Designing a small binder for an ABM domain-containing protein

A tyrosine on a strand of the target offers both a ring to pack against and a hydroxyl for hydrogen bonding. The target is an ABM domain-containing protein from Novosphingobium, and the binder is a 78-residue miniprotein. Every structure and every effect on binding described here is computed, not measured.

Target sequence: MAIGGLVRLVPKPGAEAELLERVRDIVEDVRGEPGNVVAYVLRDDANPDDVLMFELFADDAAIAAHRAAPHSHEKGPKIAALLAKPMESQFVETRESLG

Starting binder: GKIMRLTLLDPDFKVTIELERDPDGEMIVRVFSKNFPRLLRLLRDFDLDFEEEEDGGEPSPRMRLAQFARFLRRVQRQ

Backbone model:
Amino acid sequence: MAIGGLVRLVPKPGAEAELLERVRDIVEDVRGEPGNVVAYVLRDDANPDDVLMFELFADDAAIAAHRAAPHSHEKGPKIAALLAKPMESQFVETRESLG
Amino acid sequence: GKIMRLTLLDPDFKVTIELERDPDGEMIVRVFSKNFPRLLRLLRDFDLDFEEEEDGGEPSPRMRLAQFARFLRRVQRQ
Repeated sequence: MAIGGLVRLVPKPGAEAELLERVRDIVEDVRGEPGNVVAYVLRDDANPDDVLMFELFADDAAIAAHRAAPHSHEKGPKIAALLAKPMESQFVETRESLG
Repeated sequence: GKIMRLTLLDPDFKVTIELERDPDGEMIVRVFSKNFPRLLRLLRDFDLDFEEEEDGGEPSPRMRLAQFARFLRRVQRQ
């Protein structure tokens, strides 16, 4: 059963381009995780400076490995420092088998 | 509200989607592509469960988020 969802990252003023660059960079690392099902970067057309991430993982163990990954520890704080506020979950998806 | 219009920023797969929650709580995705014939061909080749719909005259295949995730997984896979 895959789990994950859509998360919104709101940049500090002036950090918009750097946030997008850093998020695109870490998404490539996330896609390399054995337990990652999908990882995509999106733009909200109504809030085009915001960065959205859609990520799904195979199970709870995959999420735990994701949180423990070297890139999460190395790159995550740099992304967090660019945010005007904590990451906002837009929805959490727990779903039937993806086959 | 409940509808978000999002643009995928992937260099290899660029589409716009609308996300909404239906009355049963299911997340529904409508997909918009400047190359609709290619999108439709991929959806059919991947044997995904979707409905063909129009929004203001623009074709916008409609599917549950789980089907869209399966689609994205196939597109992402190398």

That tyrosine is target Tyr40. The binder's first strand and its flanking loops run along target residues 40 to 45, while its second helix lies over target Tyr40, Phe54, Phe91 and Leu98. Each step changes four binder residues and is compared with the reference, the best design so far, whose sequence stays in use until something improves on it.

Step 1 makes Leu6Ile, Arg21Ile, Leu72Lys and Arg73Gln, and is predicted to be strongly deleterious. In the reference, binder Leu6 sits among target Leu6, Leu42, Asp44 and Leu52, and binder Leu72 covers target Tyr40 and Phe54. Burying lysine's charge against those rings could be costly, but the variant has no reliable placement to inspect.

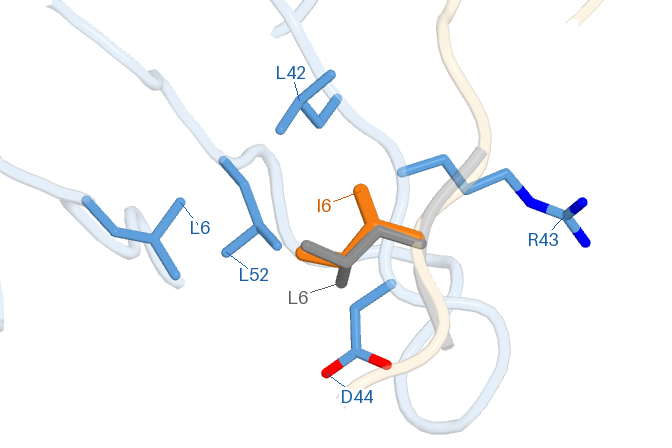
Leu6Ile near target Leu6, Leu42 and Leu52, with the old side chain gray, the new one orange and target residues blue. Each close-up shows one of several predicted models, with close polar atoms joined by dashes; the text follows the consensus of the predictions, so the two can differ.

Step 2 brings Arg5Lys, Leu6Ile, Thr7Pro and Leu72Tyr. The modelled interaction gets much weaker, with no dependable binding position. Binder Thr7 normally pairs its backbone with target Arg43 and hydrogen-bonds to target Asp45. Proline has neither a backbone NH nor a hydroxyl, so it probably disrupts this pairing.

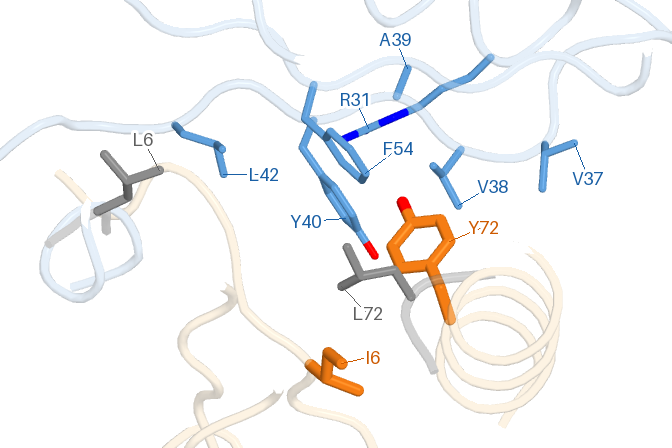
Leu72Tyr and Leu6Ile with target Tyr40, Leu42 and Phe54.

In step 3, Met4Gly, Leu8Phe, Arg21Phe and Gln76Phe weaken the modelled interaction. Binder Gln76, on the second helix, packs against target Arg31, Val38 and Tyr40 and hydrogen-bonds to the backbone of target Ala39. Phenylalanine lacks the amide and keeps only the tyrosine contact. Binder Phe21 reaches target Gln90 and Val92, but salt bridges to target Asp45 and Arg31 disappear elsewhere.

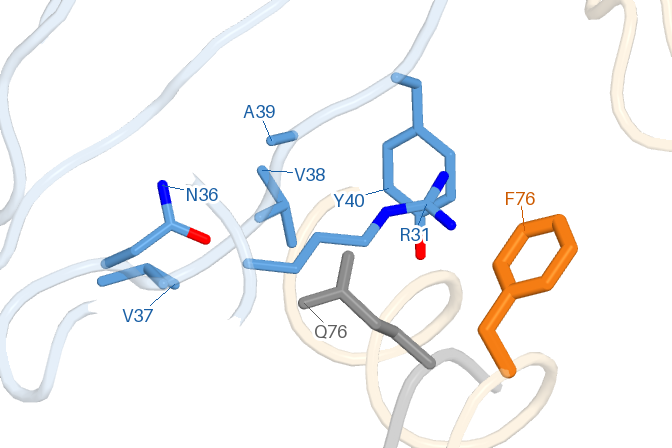
Gln76Phe beside target Arg31, Val38, Ala39 and Tyr40.

Step 4, with Leu9Trp, Ile17Leu, Leu65Asn and Gln76Tyr, is predicted to be very deleterious, and its placement is uncertain. Binder Leu65 lies against target Phe54, Phe91 and Glu93, a largely aromatic patch that probably suits asparagine poorly. Large rings at binder positions 9 and 76 may also crowd the target strand.

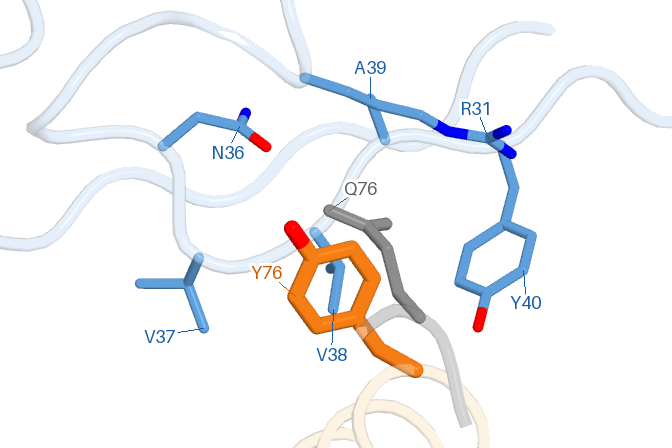
Gln76Tyr near target Arg31, Val38 and Tyr40.

Step 5 alters the second helix through Leu65Asp, Ala66Gly, Arg70Phe and Arg73His. The modelled interaction becomes far weaker, and no convincing complex forms. The old arginines hydrogen-bond to the backbone at the target's C-terminal end. Besides removing them, this step puts a negative charge near target Glu93 and a glycine in the helix, both plausible liabilities.

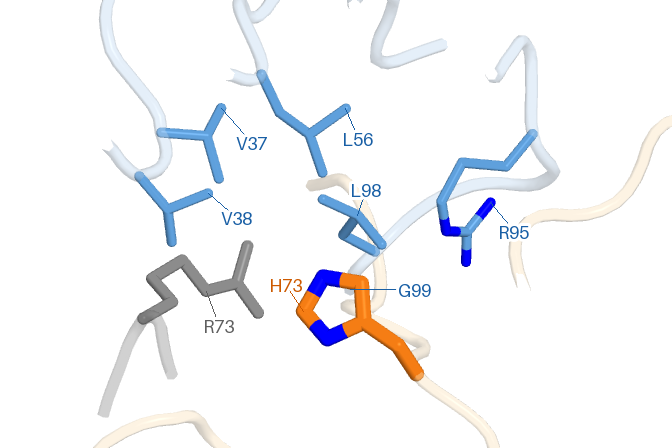
Arg73His laid onto the reference pose, near target Val37, Leu98 and Gly99.

Step 6 combines Met4Leu, Leu9Phe, Asp10Glu and Arg70Tyr, and is predicted to be deleterious. Binder Phe9 keeps the backbone pairing with target Val41 and packs against target Leu20 and Arg24, but loses a hydrogen bond to the latter. Binder Glu10 preserves the salt bridge with target Arg31. Binder Tyr70 gives up the arginine's hold on target Ser97 and Leu98, which may outweigh the added packing.

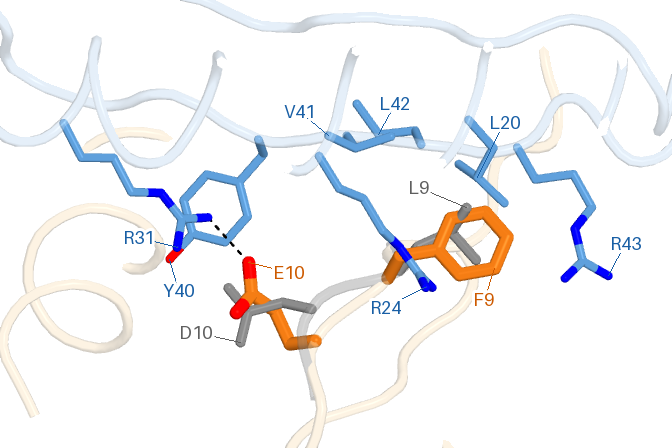
Leu9Phe and Asp10Glu with target Leu20, Arg24, Arg31 and Val41.

With Leu6Arg, Asp10Met, Arg70Tyr and Leu72Glu, step 7 makes the modelled interaction much weaker. The binder cannot be placed with confidence, so any explanation is inference. Two packed leucines become charged, and methionine cannot replace the aspartate's salt bridge with target Arg31.

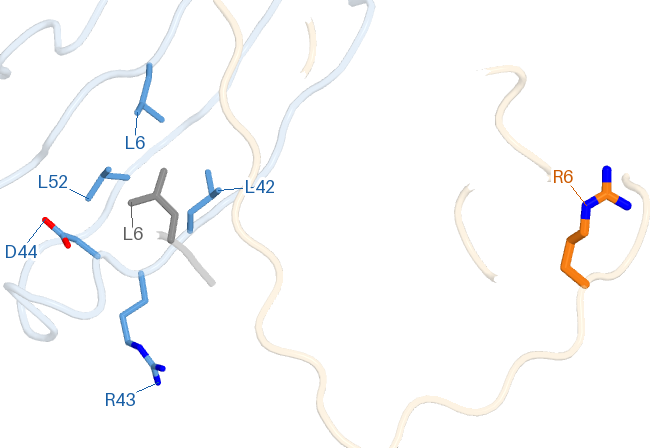
Leu6Arg laid onto the reference pose, among target Leu6, Leu42, Asp44 and Leu52.

Step 8 introduces Asp10Lys, Leu65Tyr, Leu72Lys and Arg73Leu. The set is predicted to be severely deleterious, again without a trustworthy pose. In the reference arrangement, binder Lys10 would face the like charge of target Arg31, and binder Lys72 would press against the target's aromatic rings.

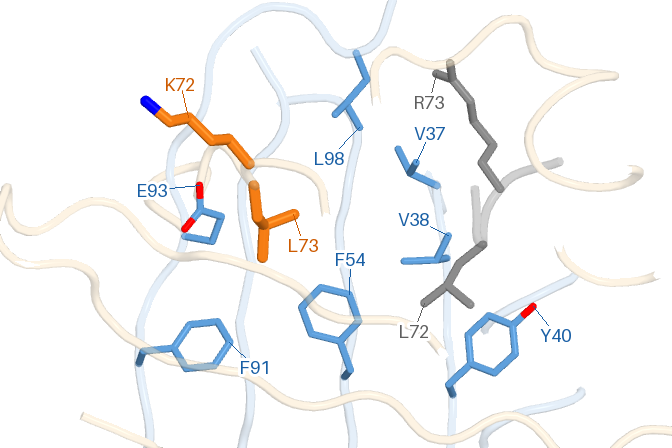
Arg73Leu and Leu72Lys laid onto the reference pose, near target Tyr40, Phe54 and Leu98.

Step 9 makes Thr7Ser, Leu8Phe, Glu58Arg and Gln76Phe, and the modelled interaction weakens sharply. Binder Ser7 keeps threonine's hydrogen bonds, and position 58 stays clear of the target. Binder Phe8 touches target Leu42 but loses target Tyr40, while binder Phe76 again forfeits the bond to target Ala39. The two rings may fit poorly around the tyrosine.

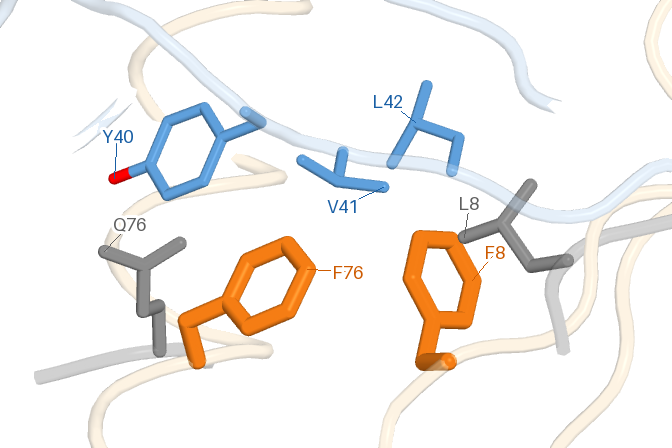
Gln76Phe and Leu8Phe near target Tyr40 and Leu42, with the old binder laid onto the new pose.

For step 10, Met4Glu, Ala69Arg, Arg73His and Gln76Tyr are predicted to be highly deleterious, leaving the pose unresolved. Binder Ala69 only grazes target Val38, Leu56 and Leu98, so arginine would bring bulk and charge into nonpolar surroundings. The amide at binder position 76 is also gone.

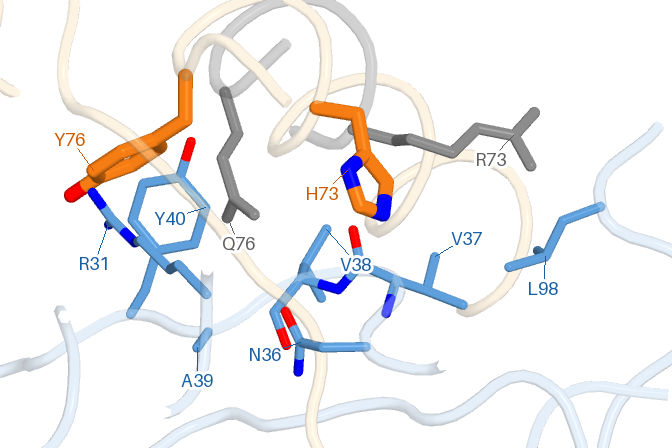
Gln76Tyr and Arg73His laid onto the reference pose, near target Val37, Tyr40 and Leu98.

Step 11 tries Thr16Ser, Pro61Ala, Leu65Phe and Ala66Ser, which together are predicted to be neutral. Binder Phe65 meets the same target residues as leucine did, Phe54, Phe91 and Glu93, suggesting that a ring fits here. The other three positions have little or no contact before or after. The starting design remains the reference.

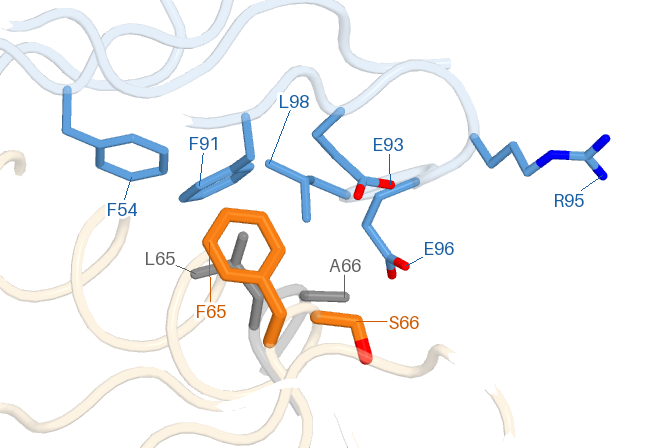
Leu65Phe and Ala66Ser with target Phe54, Phe91, Glu93 and Leu98.

In step 12, Leu6Phe, Ala66Leu, Arg70Tyr and Leu72Phe leave the modelled interaction far weaker and the placement unreliable. Binder positions 6 and 72 stay hydrophobic but grow, as does position 66 beside target Leu98. Crowding is a possible cause, along with the loss of the arginine's hydrogen bonds.

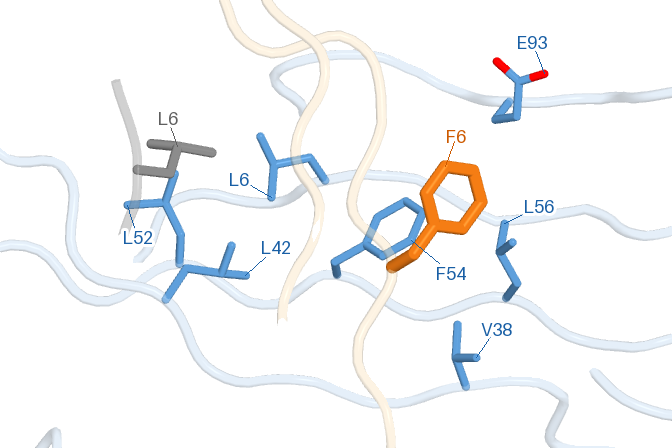
Leu6Phe laid onto the reference pose, near target Leu6, Leu42 and Leu52.

Step 13 uses Asp10Ser, Ala69Met, Leu72Ile and Arg73Tyr, and is predicted to be strongly deleterious. Packing looks reasonable: binder Met69 reaches target Phe54 and Leu56, and binder Ile72 adds target Val38. The cost may be polar, since binder Ser10 loses the salt bridge with target Arg31, and hydrogen bonds to target Arg24, Leu98 and Gly99 vanish.

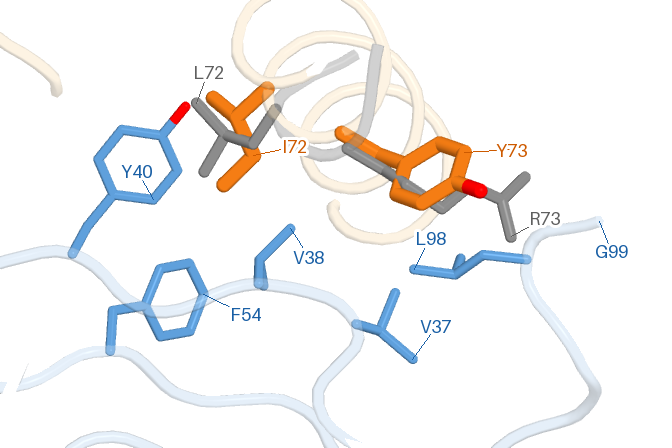
Leu72Ile and Arg73Tyr with target Val37, Val38, Tyr40 and Phe54.

Step 14 makes Met4Glu, Leu19Phe, Leu65Phe and Arg73Ser, and the modelled interaction gets stronger. Binder Phe19, on the second strand, adds target Leu6 to its contact with target Phe91. Binder Phe65 now extends to target Leu56 and Leu98. Binder Ser73 trades arginine's bonds to the target's tail for one to the backbone of target Val37. Position 4 leaves target Leu6, and binder Ile3 packs there instead.

Fuller coverage of the hydrophobic surface is a likely reason, although Leu65Phe also belongs to the neutral step 11 and cannot take the credit alone. All four changes carry forward into the new reference.

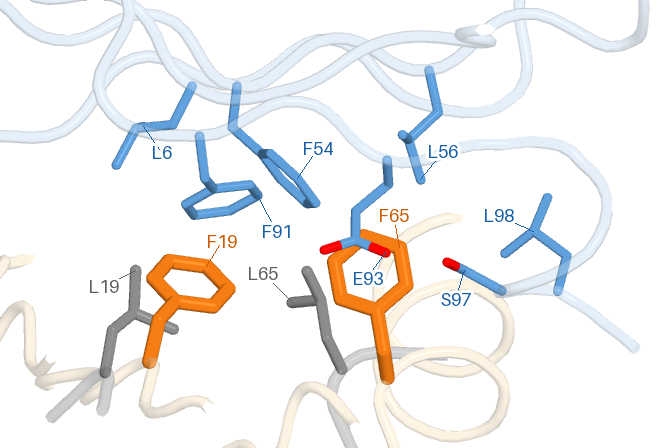
Leu65Phe and Leu19Phe against target Leu6, Phe54, Leu56, Phe91 and Leu98.

Step 15 applies Leu6Phe, Phe19Tyr, Arg21Phe and Gln76Arg, a set predicted to be very deleterious. Binder Phe6 keeps its neighbors, but binder Tyr19 loses target Phe91, perhaps because its hydroxyl is hard to bury. In this reference, binder Arg21 hydrogen-bonds to target Val92 and forms a salt bridge with target Glu93, and phenylalanine does neither. Binder Arg76 keeps none of glutamine's contacts.

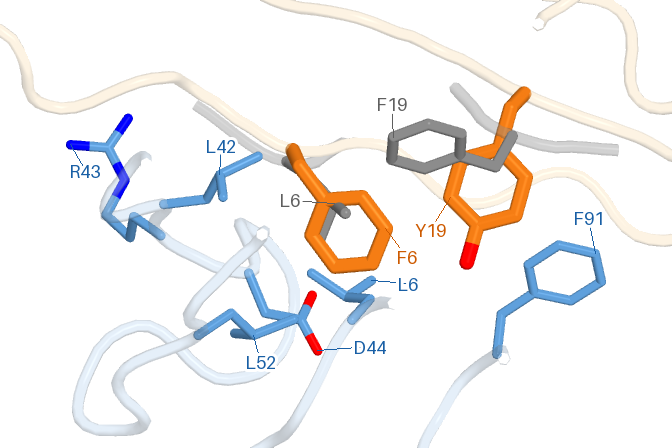
Leu6Phe and Phe19Tyr near target Leu6, Leu42 and Phe91.

In step 16, Leu9Ile, Asp10Arg, Phe19His and Arg21Leu greatly weaken the modelled interaction. Binder Ile9 loses the backbone pairing with target Val41, and binder Arg10 sits near the like charge of target Arg31. Binder His19 and Leu21 both lose touch with the target, so the damage is probably spread across both sides of the site.

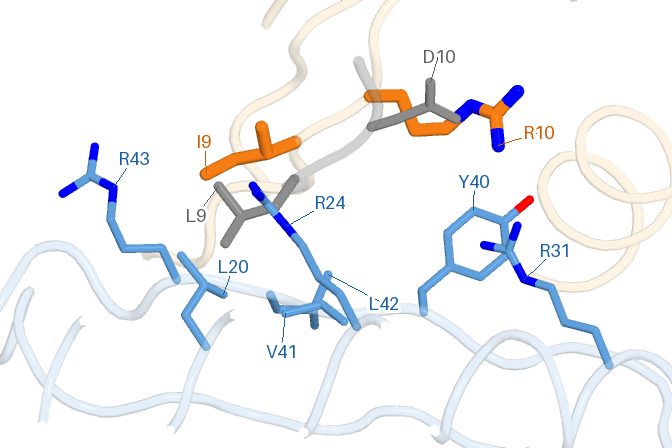
Leu9Ile and Asp10Arg with target Arg24, Arg31, Tyr40 and Val41.

Step 17, comprising Glu4Pro, Leu8Phe, Leu72Val and Val75Asn, is predicted to be deleterious. Binder Phe8 adds target Leu42, and positions 4 and 75 remain marginal. The shorter binder Val72 touches only target Val38, giving up target Phe54 and both the packing and the hydrogen bond with target Tyr40. That seems the likeliest cost, though binder Ile3 also loses its contacts.

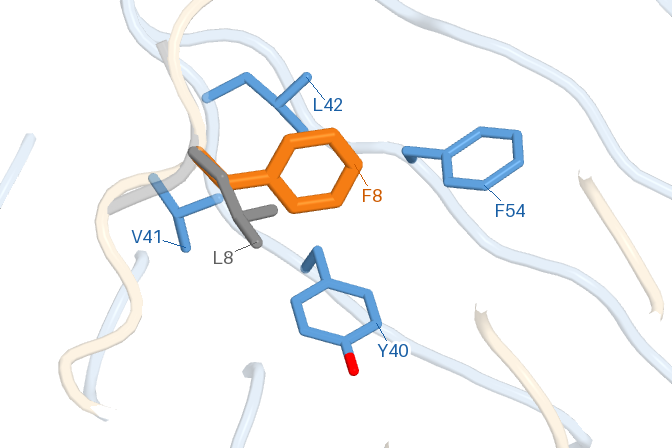
Leu8Phe beside target Tyr40 and Leu42.

Step 18 makes Glu4Pro, Leu8Ile, Phe13Leu and Ser60Phe, and is predicted to be beneficial. Binder Pro4 packs against target Asp44, which the like-charged glutamate only brushed. Binder Ile8, whose branched shape suits a strand, spans target Tyr40 and Leu42. Binder Ile17 and Phe19 also gain target Leu42 and Phe54, respectively. Positions 13 and 60 make no lasting contact, so contacts cannot explain any part they play. This design becomes the reference, with all four changes retained.

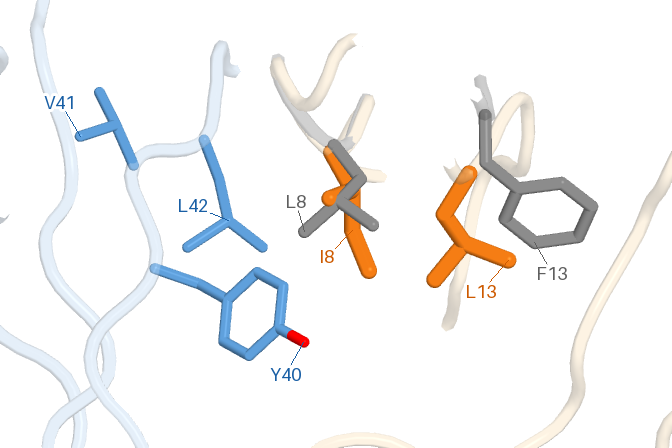
Leu8Ile and Phe13Leu with target Tyr40, Val41 and Leu42.

With Leu9Lys, Asp10Asn, Phe65Trp and Leu72Met in step 19, the modelled interaction gets weaker. Binder Lys9 gains a salt bridge with target Asp45 but abandons the pairing with target Val41, and binder Asn10 loses the bridge to target Arg31. Binder Trp65, though larger, no longer reaches target Leu56 or Leu98, and binder Met72 drops target Val38. One new charge pair apparently cannot repay these losses.

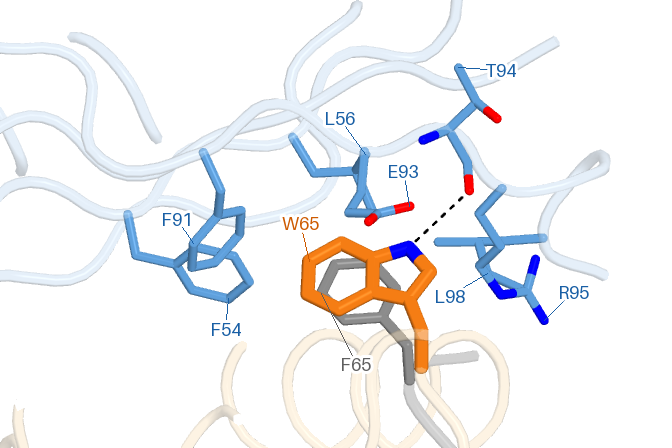
Phe65Trp near target Phe54, Leu56, Phe91 and Leu98.

The best design overall comes from step 18. Its modelled interaction is far stronger than the starting design's, and its interface is predicted with confidence. It carries Met4Pro, Leu8Ile, Phe13Leu, Leu19Phe, Ser60Phe, Leu65Phe and Arg73Ser.

Final binder: GKIPRLTILDPDLKVTIEFERDPDGEMIVRVFSKNFPRLLRLLRDFDLDFEEEEDGGEPFPRMRFAQFARFLSRVQRQ

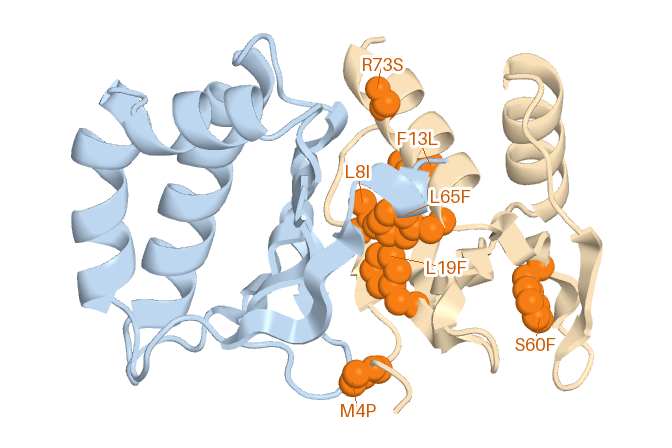
The final complex, with the target pale blue, the binder pale orange and side chains that differ from the start as orange spheres.

Because changes always come in groups, preferences at single positions are inferences. The predictions favor a binder whose residues 5, 7 and 9 pair their backbones with target Asp45, Arg43 and Val41. Along that stretch they favor leucine at binder positions 6 and 9, isoleucine at 8, and an acid at 10 facing target Arg31. Over target Tyr40, they favor binder Leu72 for packing and Gln76 for hydrogen bonding. The hydrophobic surface around target Phe54 and Phe91 suits phenylalanine at binder positions 19 and 65, with binder Arg21 pairing with target Glu93 and a small serine at 73 reaching target Val37.

The predictions disfavor designs with proline at binder position 7, charge at 6, 65 or 72, a positive residue at 10, or a ring or arginine at 76. Extra bulk is no substitute for fit: the favored design covers the target's nonpolar surface while keeping the hydrogen bonds along its strand.